The target, a bacteriophage protein from Pseudomonadota, presents strands and loops where acidic and basic side chains lie among nonpolar ones. An antibody Fv covering such a surface must bury the greasy patches while replacing the water it strips from charged and polar groups.

Target sequence: MKNVMVFFNRQQVVVVRVEDGTTTILREYPNGEETHLKIRYAGVHSLTGDHIEFCVAADREITSNEIVEAANKLLK

Starting Fv: VH: EVQLVQSGAEVKKPGSSVKVSCKASGYTLNNYWMHWVRQAPGQGLEWIGEILPYASHTNYNQKFKDRATLTVDKSTSTAYMELSSLRSEDTAVYYCARTLDPTGYYHALAIWGQGTLVTVSS VL: DIQMTQSPSSVSASVGDRVTITCKASQGIINDLAWYQQKPGKSPKLLIYAAHRRPSGVPSRFSDSGSGTDFTLTISSLQPEDFATYFCQQESFFTSTFGGGTKVEIK

All structures and binding effects here are computed, not measured. Numbering runs sequentially along each chain. Binder residues carry HC (heavy chain) or LC (light chain), and unprefixed residues are the target's. Each design is made from the parent sequence, the best so far, which changes only when a swap is carried forward.

With LC H52A in CDR-L2 and LC F94Y in CDR-L3 in place, the binder is predicted to underperform the parent sequence. Neither this design nor the start can be placed reliably on the target, so contacts offer no explanation.

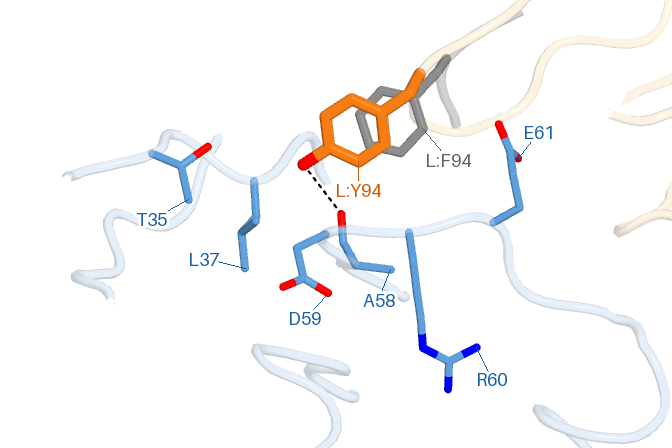
LC F94Y near target D59, R60 and E61, with the old side chain gray, the new one orange and target residues blue. Here and below, any dashes link polar atoms that lie close in one sampled model; the discussion ignores those that don't recur across predictions.

The design with HC G104S and HC Y105M, both in CDR-H3, is a better predicted binder than the parent sequence. A credible pose appears, with HC M105 resting against Y41 and HC S104 only grazing it. This comparison cannot separate the swaps, and both are carried forward.

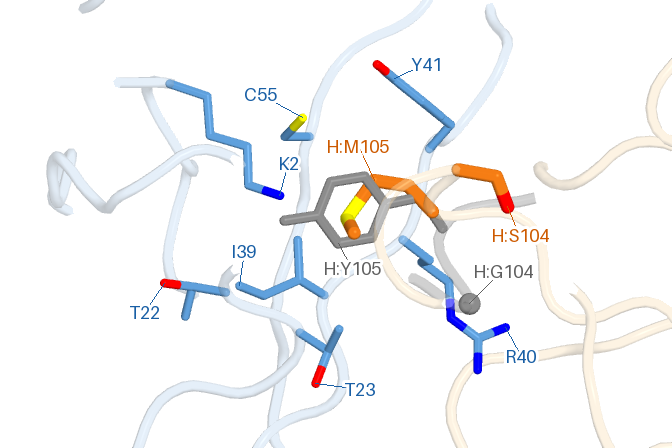
HC G104S and HC Y105M near target I39, R40 and Y41.

Swapped into the parent sequence, HC M105Y boosts modelled binding. Where methionine packs only against Y41, tyrosine also reaches K2, T22, I39, R40 and C55. It hydrogen-bonds to the T22 backbone and pairs its own backbone with that of Y41. The broad, polar-tipped ring seems to outweigh a lost bond from HC H57 to the H36 backbone.

Tyrosine is kept, leaving HC G104S as the only difference from the start and so the source of the gain over it. Serine may restrain a loop that glycine leaves floppy.

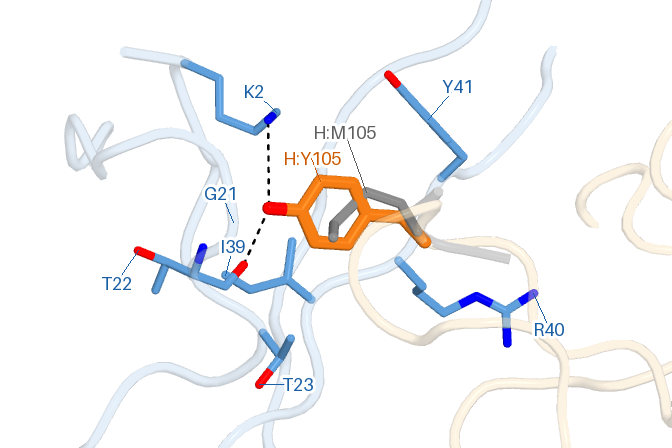
HC M105Y near target K2, T22, I39, R40 and Y41.

In the computed complex, the design with HC Y105K and LC F94H binds far less favorably than the parent sequence. No dependable pose remains. The swaps remove both the well-surrounded tyrosine ring and a phenyl ring lying against D59, R60 and E61. Lysine might also repel K2, but either swap could be responsible.

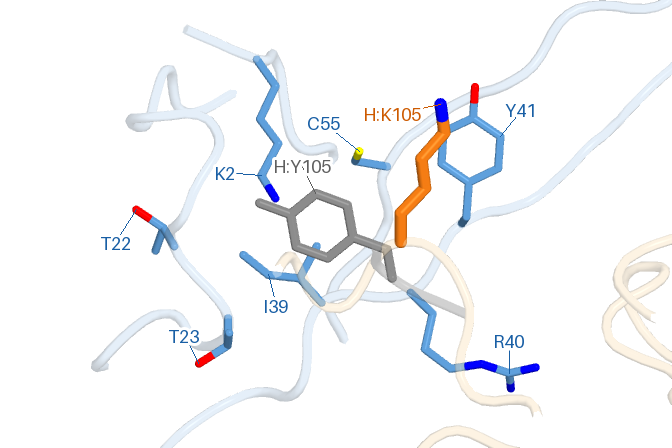
HC Y105K near target K2, T22 and Y41.

With LC S92H in CDR-L3, the binder is predicted to fall far short of the parent sequence. The serine hydrogen-bonds to E61 and, through its backbone, to R40. The histidine design has no trustworthy placement, perhaps because a ring is too bulky for this polar spot.

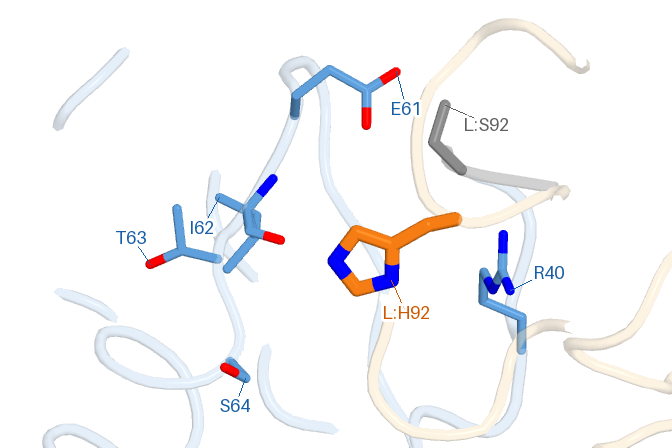
LC S92H overlaid on the parent's pose, near target R40, E61 and I62.

The design pairing LC S92K with its neighbor LC F93L is a far worse predicted binder than the parent sequence. Its pose is unresolved. Besides the small serine, it gives up a ring that contacts R40, V56, A58, E61 and I62, and the two costs cannot be separated here.

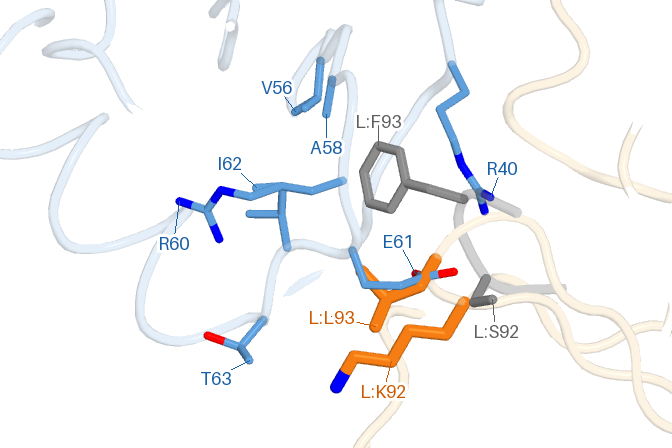
LC S92K and LC F93L overlaid on the parent's pose, near target R40, V56, E61 and I62.

Introduced together, HC Y54G in CDR-H2 and HC Y106F in CDR-H3 impair modelled binding. Glycine loses the packing against H36, while phenylalanine keeps Y41 but lacks the hydroxyl to bond with E53. Contacts also lapse from HC A55 to H36, HC P102 to T23 and LC D32 to R40. Either tyrosine, or both, may matter.

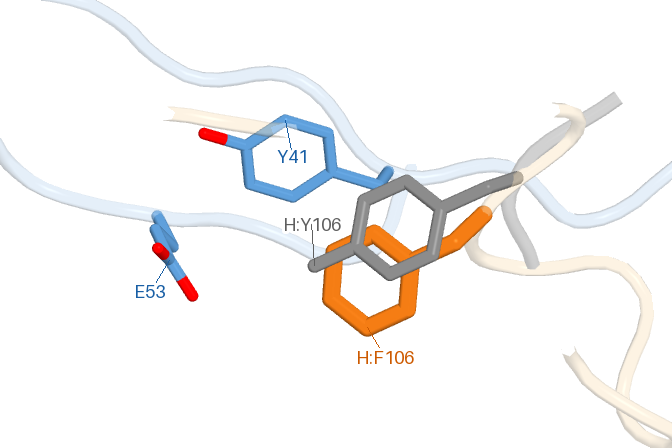
HC Y106F near target Y41 and E53.

In the modelled complex, the CDR-L3 design LC E91R binds far less favorably than the parent sequence. The glutamate forms a salt bridge with K38 and a backbone hydrogen bond to R40. Arginine would bring positive charge to these basic residues, a likely reason no convincing pose emerges.

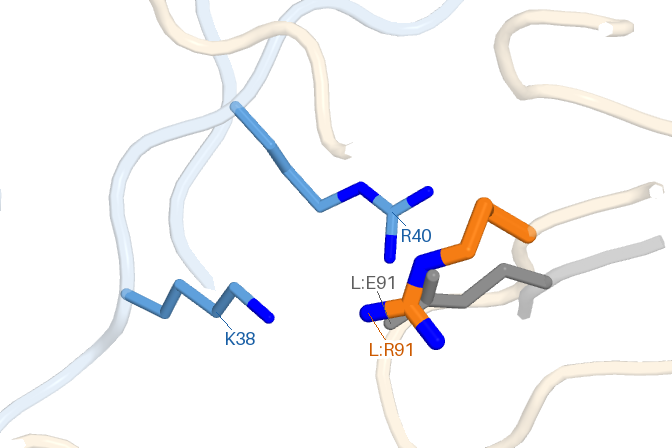
LC E91R near target K38 and R40.

With LC F93L alone, the binder is predicted to underperform the parent sequence by a wide margin. Leucine retains R40, I62 and the backbone bond to E61, but no longer packs against V56, A58 or E61. Contacts shift elsewhere too, with gains at HC H57 and LC I30 and losses at HC P102 and LC D32. The full ring appears necessary to fill this largely nonpolar patch.

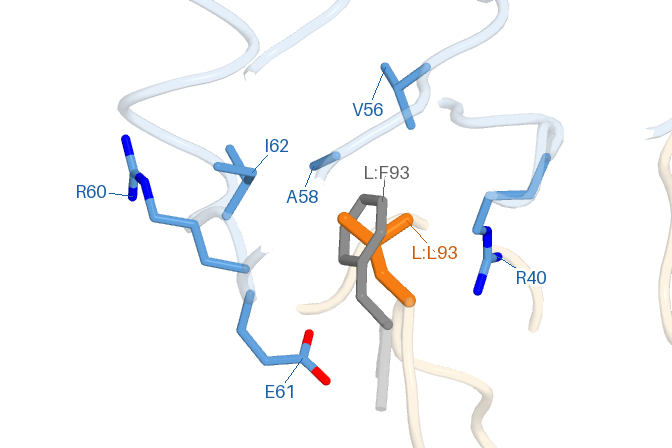
LC F93L near target R40, V56, A58 and I62.

The CDR-H2 design HC H57T is predicted to be about as good a binder as the parent sequence. Histidine only brushes T35 and H36, and threonine only H36, so little seems at stake. Packing from LC S67 to H45 and LC F93 to E61 disappears without evident cost. The parent sequence keeps histidine.

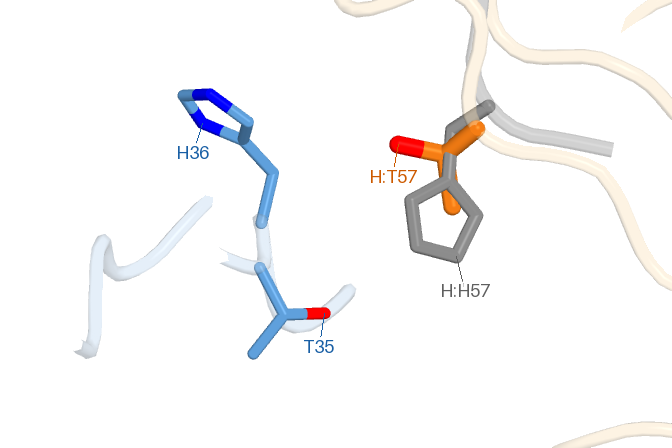
HC H57T near target T35 and H36.

Swapped into the parent sequence, HC Y106T severely impairs computed binding. The tyrosine lies against Y41 and hydrogen-bonds to E53. Threonine also has a hydroxyl but is probably too short for either role, and the pose becomes uncertain.

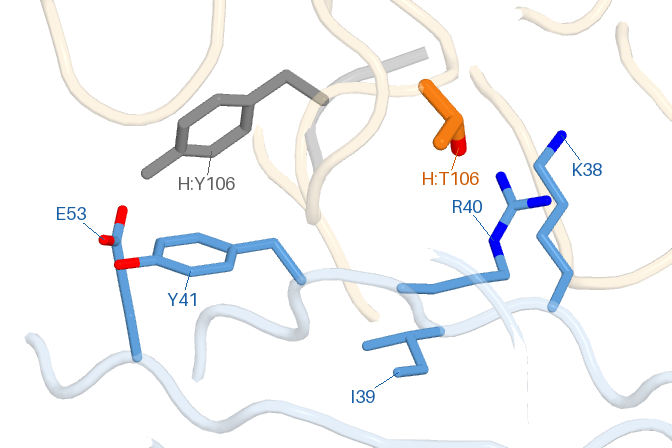
HC Y106T near target R40, Y41 and E53.

In the predicted complex, the HC Y105P design binds far less favorably than the parent sequence. It finds no reliable placement. Proline removes the aromatic ring, constrains the loop and lacks an amide hydrogen, which plausibly disrupts the backbone pairing with Y41.

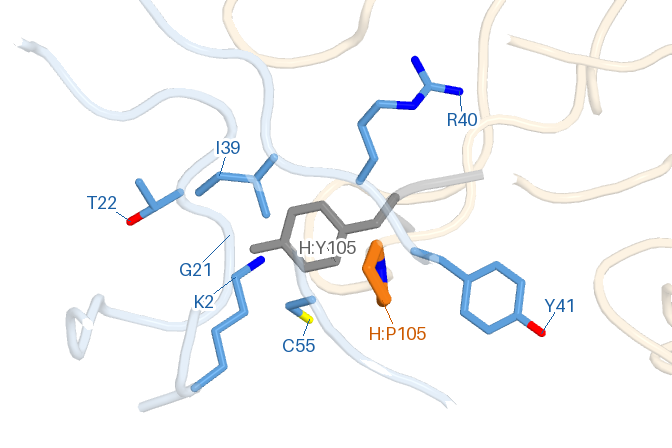
HC Y105P near target T22, I39 and Y41.

With LC F93Y in place, the binder is expected to trail the parent sequence badly. A single added hydroxyl leaves the pose undetermined. The patch around V56, A58 and I62 may have neither room nor a partner for a polar tip. Together with the leucine result, this suggests a close fit to phenylalanine.

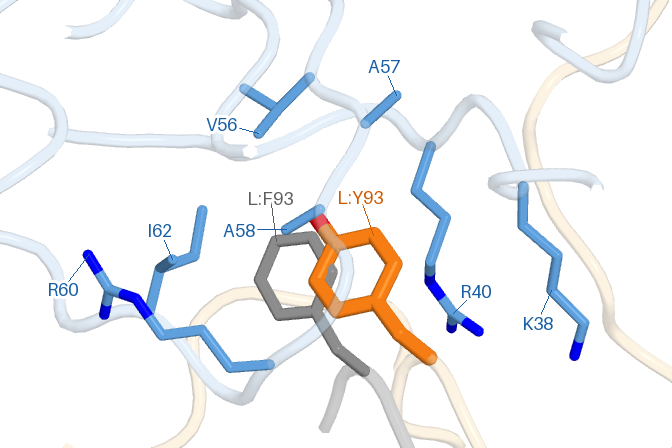
LC F93Y near target V56, A58 and I62.

The design combining HC Y105D with LC I30V in CDR-L1 is a worse predicted binder than the parent sequence. Aspartate keeps the Y41 backbone pairing and gains a salt bridge with K2, but loses T22, I39 and R40. Valine keeps A42 and trades R40 and a backbone bond with G43 for S64 and I67. LC S92 also loses its bond to R40. The new charge pair apparently cannot cover the combined losses.

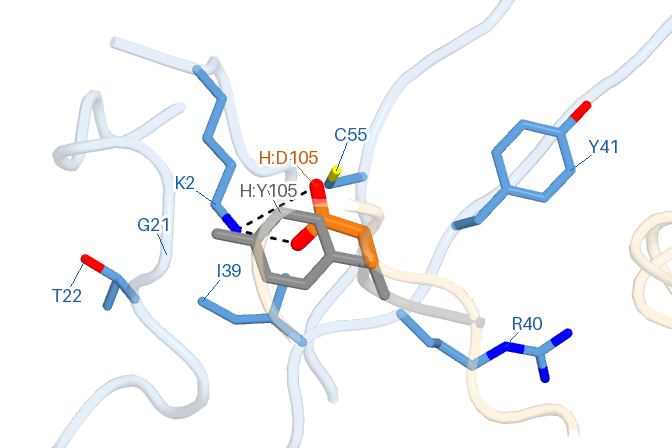
HC Y105D near target K2, Y41 and C55.

Placed in CDR-L1 of the parent sequence, LC N31T weakens modelled binding. Asparagine sits against G43 and hydrogen-bonds to H51, whereas threonine contacts R40 instead. The backbone bonds from LC F93 and LC F94 to E61 also go. The longer amide probably reaches its polar partner more easily than a branched hydroxyl side chain can.

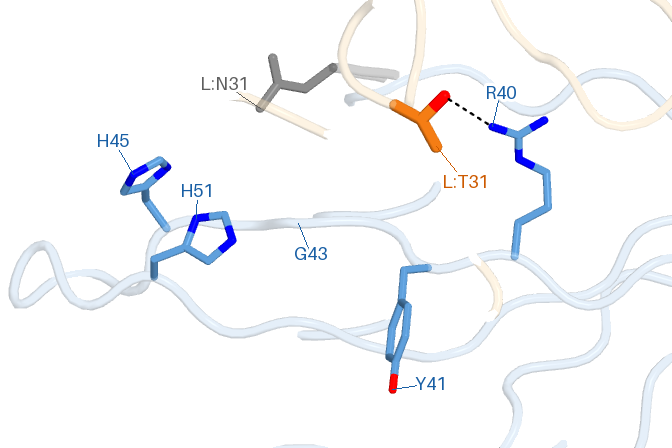
LC N31T near target R40, G43, H45 and H51.

In the computed complex, the LC F94L design binds more favorably than the parent sequence, and the swap is carried forward. Leucine keeps D59 but gives up R60 and E61. LC F93 also lets go of E61, and HC Y105 stops packing against T22. Meanwhile HC H57 settles against T35 and H36 and hydrogen-bonds to T35. The local contacts do not explain the gain, though a smaller side chain may let the Fv seat differently.

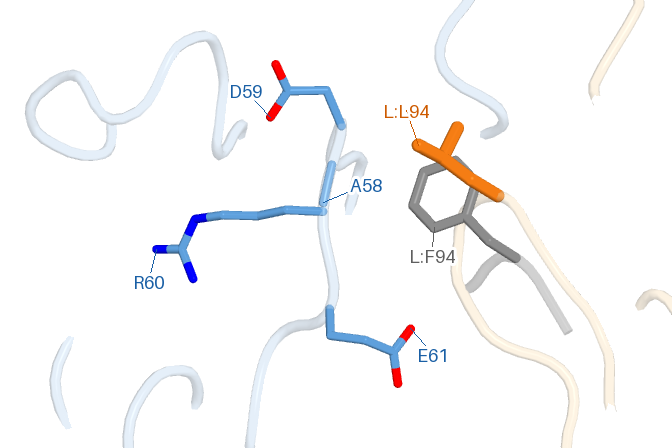
LC F94L near target D59, R60 and E61.

With HC Y105G in place, the binder is predicted to underperform the new parent sequence. Only the backbone pairing with Y41 survives at this position. The pairing can evidently form without a side chain, so the deficit probably reflects the tyrosine's packing and its bond to T22.

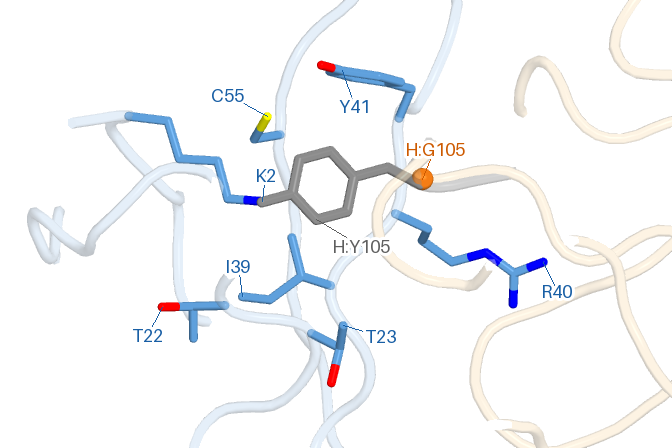
HC Y105G near target K2, T22, Y41 and C55.

The design with HC A55H in CDR-H2 and HC T103N in CDR-H3 is a poorer predicted binder than the parent sequence. Histidine contacts H36 as alanine does, while asparagine only skims G21, where threonine packs. Hydrogen bonds from HC Y54 to T24 and HC H57 to T35 vanish, suggesting that one or both swaps displace CDR-H2.

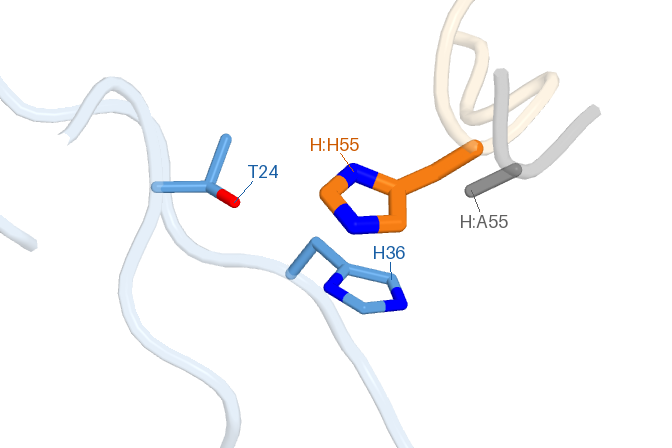
HC A55H near target T24 and H36.

The best design in the series carries HC G104S and LC F94L. It is predicted to bind far better than the start, with moderate confidence in its modelled interface.

Final Fv: VH: EVQLVQSGAEVKKPGSSVKVSCKASGYTLNNYWMHWVRQAPGQGLEWIGEILPYASHTNYNQKFKDRATLTVDKSTSTAYMELSSLRSEDTAVYYCARTLDPTSYYHALAIWGQGTLVTVSS VL: DIQMTQSPSSVSASVGDRVTITCKASQGIINDLAWYQQKPGKSPKLLIYAAHRRPSGVPSRFSDSGSGTDFTLTISSLQPEDFATYFCQQESFLTSTFGGGTKVEIK

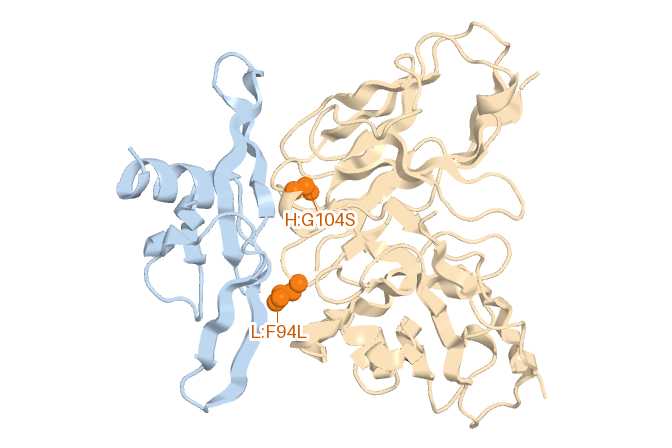
The final complex, with the target pale blue, the binder pale orange and the side chains of HC S104 and LC L94 as orange spheres.

Against this target, the predictions favor aromatic packing and matched charges around the strand bearing R40 and Y41. HC Y105 supplies broad packing and backbone pairing, HC Y106 spans Y41 and E53, and LC F93 covers V56, A58 and I62 with a nonpolar ring. Acidic LC E91 meets K38 and R40. Salt bridges from HC E50 to K38, LC D32 to R40 and LC R53 to E53 also appear, though no swap tests them.

Around this core, the predictions prefer compact polar residues: serine at HC 104 and LC 92, and asparagine at LC 31, which bonds to H45 in the final model. Leucine is favored over phenylalanine at LC 94. They disfavor replacing the core aromatics, above all with proline at HC 105, threonine at HC 106, or leucine or tyrosine at LC 93, and they argue strongly against positive charge at LC 91 and bulk at LC 92.